# Design review: a nanobody against an Anaeroplasma ParE-like toxin

The target is the ParE-like toxin of a type II ParDE toxin-antitoxin system from Anaeroplasma.

Target sequence: MIYSYELTDLVIKDIDDTLNYISNKLCNKKAAIDLMNNIEACINNICAFPLSYSNCNYYLIKDDSIRHAVIKNYILVFKIYDNKIIFLRFKYSKQNKIL

Starting nanobody, numbered sequentially along the chain: EVQLQASGGGFVQPGGSLRLSCAASGATRNSFTMGWFRQAPGKEREFVSAINLLGGGIHYYADSVKGRFTISRDNSKNTVYLQMNSLRAEDTATYYCAWSRGLTFNSPYDYWGQGTQVTVSS

Folding the sequences together gives this model.
């Protein structure tokens, strides 16, 4: 069974800000498109195999349903519900702030 | 959940201009790519242009319309536009807008409007 998903307003803004920075400030539209493709592939894999991703123990959060995926230098944080995935944040990382 | 209304077609002389509109209603939360397609009688539907709603409106055009057509959007009205300049007889077609639930231009388009007729003739 493939999960349905929802993007929060906050994760939409996180992604939009990142893509806009890469495309317009860094003048690298190709890199922005490549990142978009990587995010979409990651979302699709999460919706198919959400439990294959590590728990996200972000500070004092003790919730086994909150997990993360690494996309290049970014982390995509999501929460698993019964048959739905809620994407929460998309943040730049120095890679390995894995909780 | 997304319902699309395309409008703005009409008759125009060669070299003229038209502006198409596609208004989206319903749940558009996960639908980030809108495209314009066209189909002339007896031909297969062909891609015209697409815009992604993220990243400041990243957009793409088919080679046949590049430099003549401009895709844009108005987020306050959930409306995407196609400005068509320097129209030619071969641009005559029914124009359809479509929305994809994907983040990219390669995602399948899940929602389609009813189309609007563009006729370029003397």
């Amino acid at each position: 069974m493939i999960y349905s998903y929802e993007l929060t307003d906050l994760v939409i803004k996180d992604i939009d800000d990142t893509l806009n920075y890469i495309s317009n400030k860094l003048c690298n539209k190709k890199a922005a498109i490549d990142l978009m493709n990587n995010i979409e592939a990651c979302i699709n894999n999460i919706c198919a195999f959400p439990l294959s991703y590590s728990n996200c123990n972000y500070y004092l959060i003790k919730d086994d349903s909150i997990r993360h995926a690494v996309i290049k230098n970014y982390i995509l944080v999501f929460k698993i519900y019964d048959n739905k995935i809620i994407f929460l944040r998309f943040k730049y990382s120095k890679q390995n702030k894995i909780l | 959940e997304v319902q699309l209304q395309a409008s703005g077609g009409g008759f125009v002389q060669p070299g003229g201009s038209l502006r198409l509109s596609c208004a989206a209603s319903g749940a558009t939360r996960n639908s980030f790519t809108m495209g314009w397609f066209r189909q002339a009688p007896g031909k297969e539907r062909e891609f015209v242009s697409a815009i992604n709603l993220l990243g400041g409106g990243i957009h793409y055009y088919a080679d046949s319309v590049k430099g003549r057509f401009t895709i844009s959007r108005d987020n306050s009205k959930n409306t995407v536009y196609l400005q068509m300049n320097s129209l030619r007889a071969e641009d005559t077609a029914t124009y359809y807008c479509a929305w994809s639930r994907g983040l990219t231009f390669n995602s399948p388009y899940d929602y389609w409007g009813q189309g609007t007729q563009v006729t370029v003739s003397s």

All structures and binding outcomes here are computed predictions, not measurements.

## 1. N30->M

Against the starting design, our first baseline, the N30->M variant loses on predicted affinity. In CDR1, N30 rests against target Y5 and hydrogen-bonds to its backbone. Methionine cannot replace that side-chain bond, which may matter in this baseline, and the variant has no reliable binding mode.

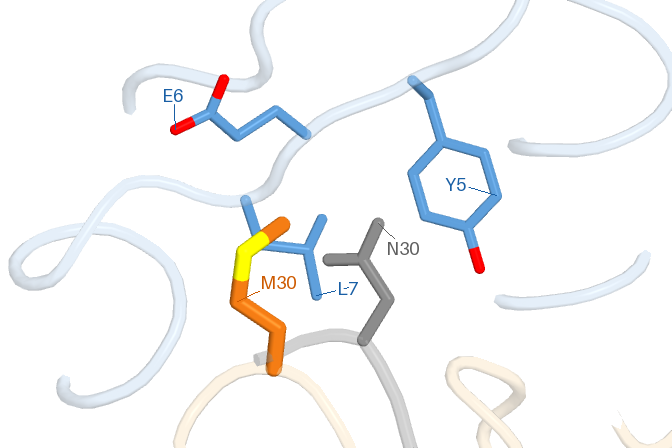
N30->M beside target Y5, E6 and L7, with the old side chain in gray, the new one in orange and target residues in blue. The close-ups each come from a single predicted structure, whose polar contacts are dashed; the text counts only contacts that most of the models share.

## 2. G55->F

Adding G55->F should make binding weaker. G55, in CDR2, hydrogen-bonds through its backbone to target D16. The variant cannot be placed with confidence, perhaps because that close approach relies on glycine's small size or backbone freedom.

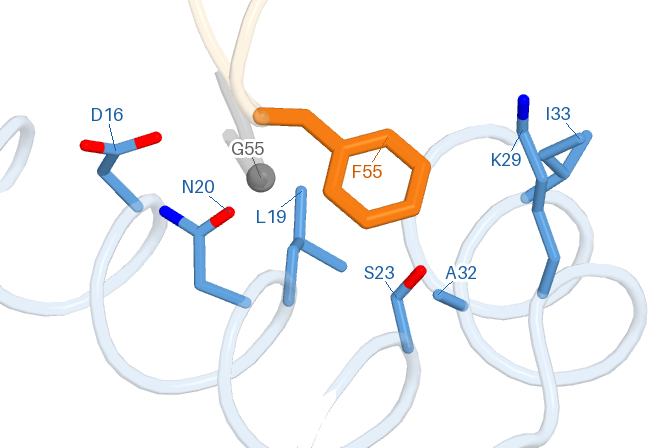
G55->F near target D16, L19, N20 and S23.

## 3. I58->R/G102->M

In the modelled complex, I58->R/G102->M is a strongly affinity-reducing change. I58 in CDR2 lies against target K29 and I33, while G102 in CDR3 only grazes target E40. No dependable pose emerges. Arginine may be repelled by the target's lysine, but its effect cannot be separated from the methionine's.

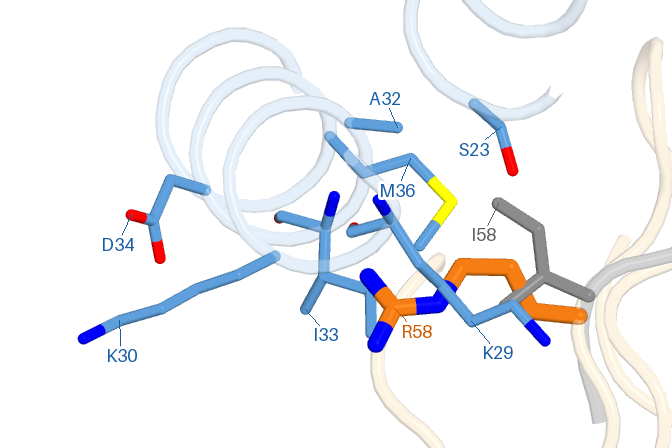
I58->R laid onto the earlier design's pose, near target K29, A32, I33 and M36.

## 4. L103->E

The L103->E variant's predicted binding falls far short of the baseline. L103, in CDR3, contacts target I39 and E40, and its backbone hydrogen-bonds to the latter. Glutamate would put a negative charge beside both a hydrophobic residue and another acid, a plausible reason why the variant finds no convincing placement.

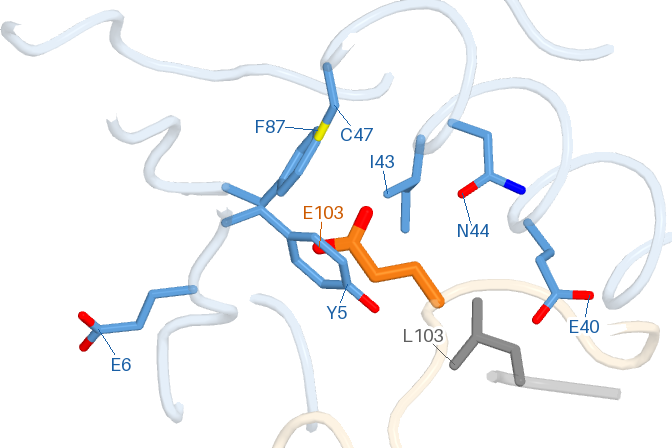
L103->E laid onto the earlier design's pose, near target Y5, E40 and I43.

## 5. L103->F/T104->S

Under L103->F/T104->S, the interface is expected to become stronger, and this becomes the baseline. F103 keeps the backbone bond to target E40 and spreads across target L7, I39 and I43, a hydrophobic patch suited to an aromatic ring. T104 lay against target M36, N37 and E40 and hydrogen-bonded to E40; S104 bonds to N37 and, through its backbone, to E40.

Elsewhere, binder I58 gains target S23 and M36, and binder F105 gains target I33, while binder N30 loses its bond to target Y5. The credit belongs to the two mutations jointly.

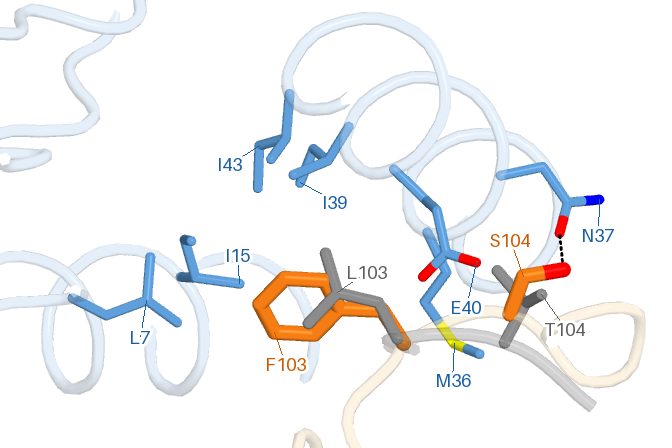
L103->F/T104->S among target L7, M36, N37, I39, E40 and I43.

## 6. G55->V/S104->A

The G55->V/S104->A variant is predicted to bind much worse. Valine adds a branched side chain where the binder's backbone meets target D16, and alanine removes the hydroxyl that bonds to target N37. Either could explain why the binding mode becomes uncertain.

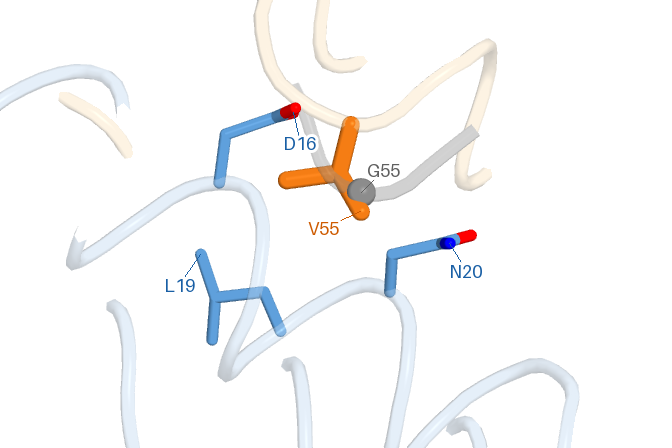
G55->V near target D16, L19 and N20.

## 7. N30->M/N52->S

Against the baseline, N30->M/N52->S wins on predicted affinity and is carried forward. N30 now only brushes target I12, whereas M30 lies along target E6 and L7. In CDR2, the smaller S52 loosens the contact N52 made with target M36.

Methionine alone lost in step 1, when N30 still had a hydrogen bond to give up. With that bond already gone, a flexible nonpolar side chain may be the better fit, though S52 could also account for the gain.

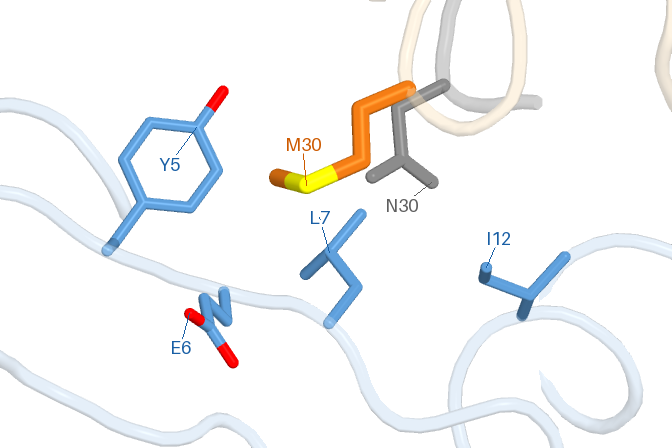
N30->M beside target Y5, E6, L7 and I12.

## 8. L54->I

Adding L54->I should weaken binding. L54, in CDR2, rests against target D16; isoleucine keeps that contact and adds target L19. The contacts do not explain the loss, though branching closer to the backbone may suit this loop less well.

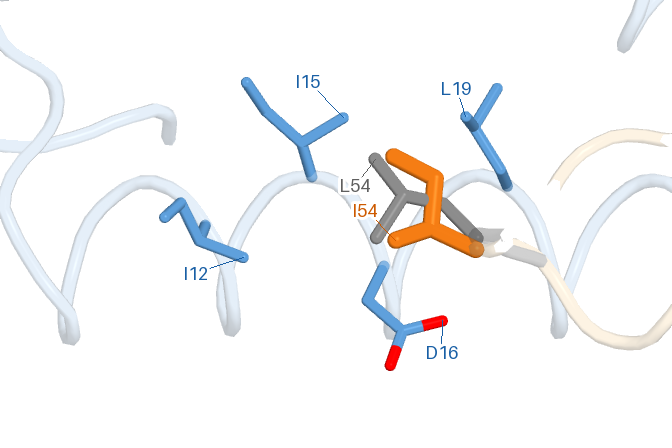
L54->I near target I12, I15, D16 and L19.

## 9. F32->N

For the computed complex, F32->N is a sharply affinity-reducing mutation. The ring of F32, in CDR1, covers target L7 and I12. A small polar amide is a poor substitute against these aliphatic side chains, and the lack of a reliable pose suggests that the ring is an anchor.

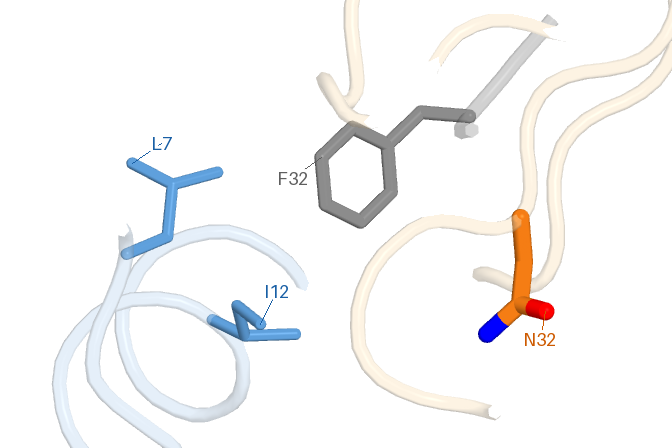
F32->N beside target L7 and I12.

## 10. G55->S/G56->R

The G55->S/G56->R variant's modelled binding underperforms the baseline by a wide margin. S55 touches target L19 but lacks glycine's backbone bond to target D16. R56 leans on target N20, where G56 only skimmed D16, N20 and N24. Binder L54 also loses target D16, and binder F103 loses target I15. Side chains on this glycine pair seem to disturb the loop's seating on the helix.

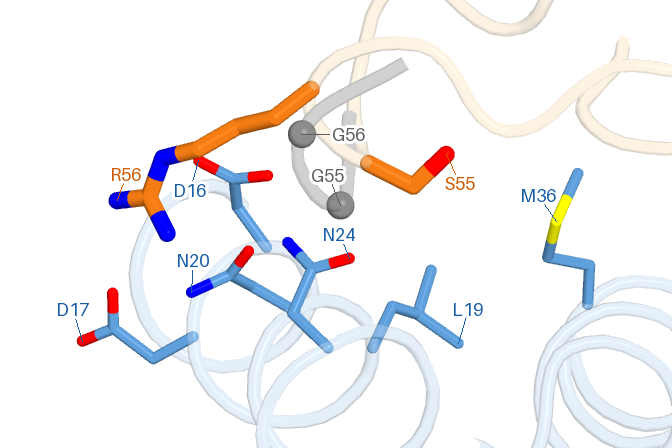
G55->S/G56->R near target D16, L19, N20 and N24.

## 11. R29->D/G55->Q

Under R29->D/G55->Q, the interface is predicted to become much weaker, with no trustworthy pose. R29, in CDR1, forms a salt bridge with target D9 and a hydrogen bond to the backbone of target L7. Aspartate would turn that attraction into repulsion, but G55 is replaced too, so the charge reversal cannot take all the blame.

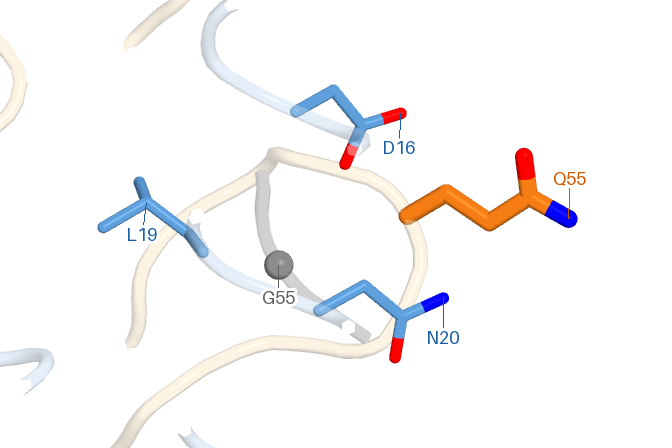
G55->Q laid onto the earlier design's pose, near target D16, L19 and N20.

## 12. G102->S

The G102->S variant is expected to bind worse. Serine turns glycine's marginal contact with target E40 into a hydrogen bond. However, binder I58 loses target S23 and M36, and binder F103 loses target I15. The new bond apparently does not pay for the packing lost elsewhere.

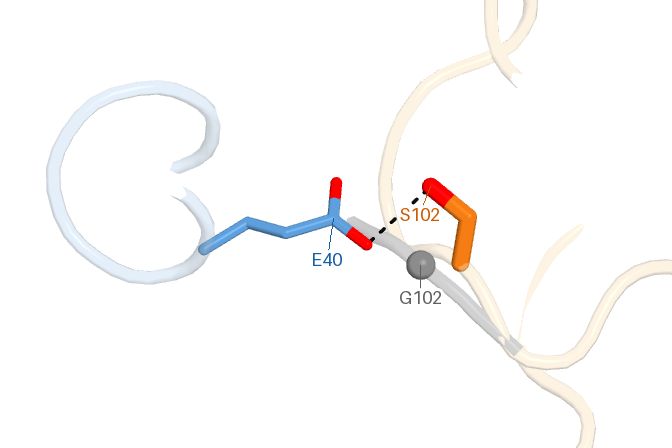
G102->S beside target E40.

## 13. G55->F/S107->A

Against the baseline, G55->F/S107->A loses heavily on predicted affinity. F55 nestles among target I15, D16, L19 and M36, and the backbone bond to D16 passes to binder G56. In CDR3, A107 gives up serine's hydrogen bond to target E40.

CDR1 suffers too: R29 loses its links to target L7 and D9, and M30 loses target E6. The ring may find room only by shifting the binder off other anchors, although the missing serine hydroxyl could contribute.

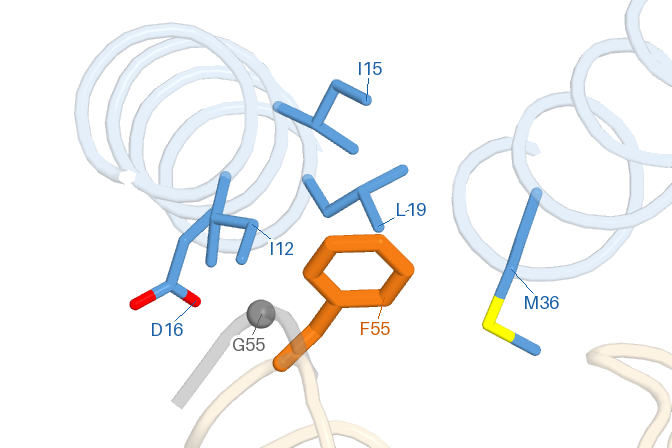
G55->F with the old binder laid onto the new pose, near target I15, D16, L19 and M36.

## 14. S104->G

Adding S104->G should make binding far weaker. Glycine keeps the backbone bond to target E40 but loses serine's hydrogen bond to target N37 and its packing against both. Binder L54 gains target L19, while binder M30, I58 and F103 lose target E6, S23 and I15, respectively. This single mutation suggests that the serine helps seat the whole interface, perhaps also by limiting CDR3 flexibility.

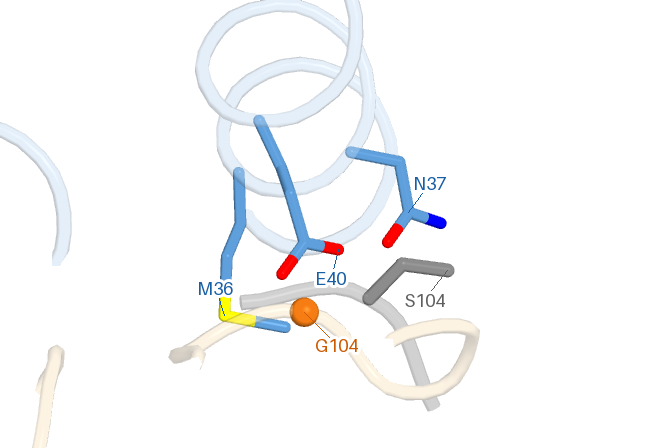
S104->G beside target M36, N37 and E40.

## 15. I58->D/R101->F

In the predicted complex, I58->D/R101->F reduces affinity greatly and leaves the pose unresolved. I58 spans target S23, K29, I33 and M36, while R101 in CDR3 hardly reaches target Y5. As in step 3, a charge at binder position 58 seems ill suited to this largely nonpolar contact, but a second mutation again clouds the cause.

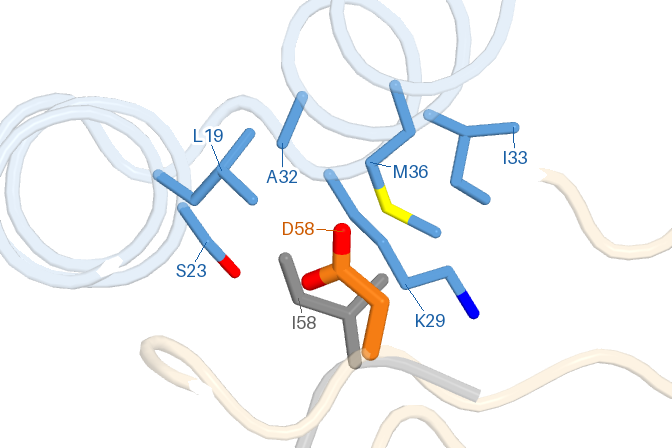
I58->D laid onto the earlier design's pose, near target S23, K29, I33 and M36.

## 16. M34->A

The M34->A variant's computed binding outperforms the baseline, which it replaces. Neither side chain at this CDR1 position makes steady contact with the target, so the contacts offer no explanation. The position usually faces into the nanobody's core, and a smaller residue might let the neighboring loops settle differently.

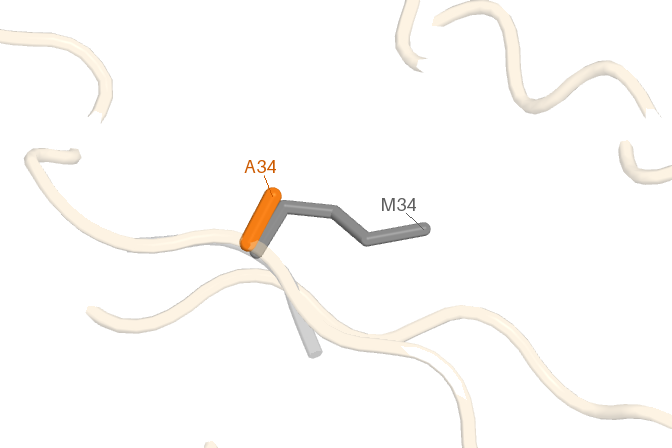
M34->A, with no target residue close enough to be drawn.

## 17. R29->S/F103->Y

Under R29->S/F103->Y, the modelled interface becomes far weaker, and the binder adopts a different pose. S29 retains none of arginine's contacts with target L7, D9 and I12. F103 sat among target L7, I15, M36, I39 and I43; Y103 instead meets target L19, S23, A32 and I33 and hydrogen-bonds to S23. The lost salt bridge, a hydroxyl unsuited to the original hydrophobic patch, or both may drive the move.

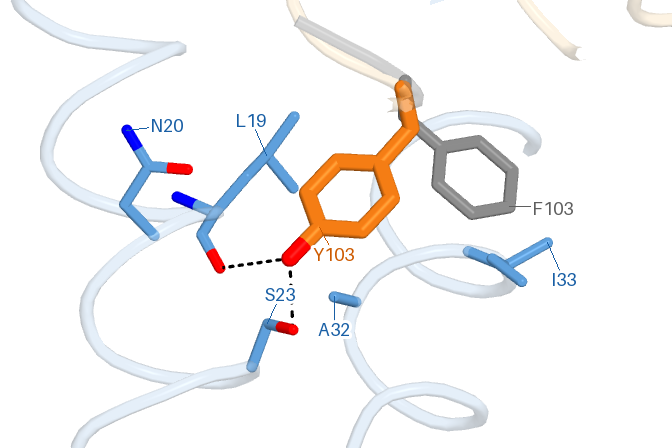
F103->Y with the old binder laid onto the new pose, near target L19, S23, A32 and I33.

## 18. S31->T/G102->K

The S31->T/G102->K variant is predicted to bind about equally well, so the baseline stays. CDR1 position 31 has no steady target contact with either residue. K102 rests against target E40, which glycine only grazed, but forms no salt bridge despite the opposite charges.

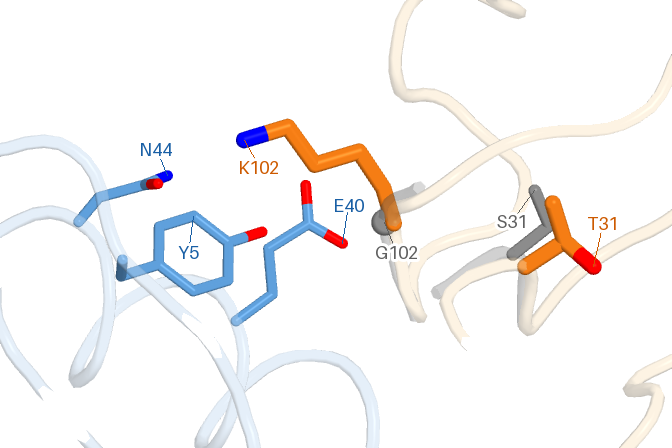
S31->T/G102->K near target Y5, E40 and N44.

## The best design and what the target wants

The best design comes from step 16 and carries N30->M/M34->A/N52->S/L103->F/T104->S. It is predicted to bind far better than the start, with a confidently modelled interface.

Its sequence: EVQLQASGGGFVQPGGSLRLSCAASGATRMSFTAGWFRQAPGKEREFVSAISLLGGGIHYYADSVKGRFTISRDNSKNTVYLQMNSLRAEDTATYYCAWSRGFSFNSPYDYWGQGTQVTVSS

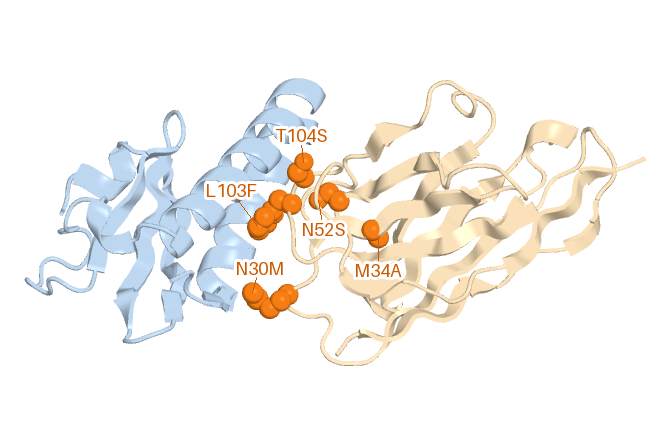
The whole final complex, with the target in pale blue, the binder in pale orange and side chains that differ from the start as orange spheres.

The predictions favor hydrophobic coverage of the target's helices and adjoining strand. Binder F103 covers target L7, I15, M36, I39 and I43, while binder F32 covers target L7 and I12. Binder I58 and F105 share target I33 and M36, and binder M30 lies along target Y5 to L7. M30, S52 and F103 each arrived with a partner mutation, so their individual worth is uncertain, whereas A34 helps on its own without steady target contact.

Around that patch, the predictions favor specific polar partners: arginine at binder position 29 for target D9, and serines at 104 and 107 for target N37 and E40. Glycines at binder positions 55 and 56 offer backbone bonds to target D16 and N20.

They disfavor any replacement tried for binder G55, a small polar residue at 32, an acid at 103 and glycine at 104. Paired mutations also argue against charge at 58, tyrosine at 103 and removal of R29. As I54 and S102 show, an added contact does not guarantee better predicted binding, so judge each mutation by what happens across the whole interface.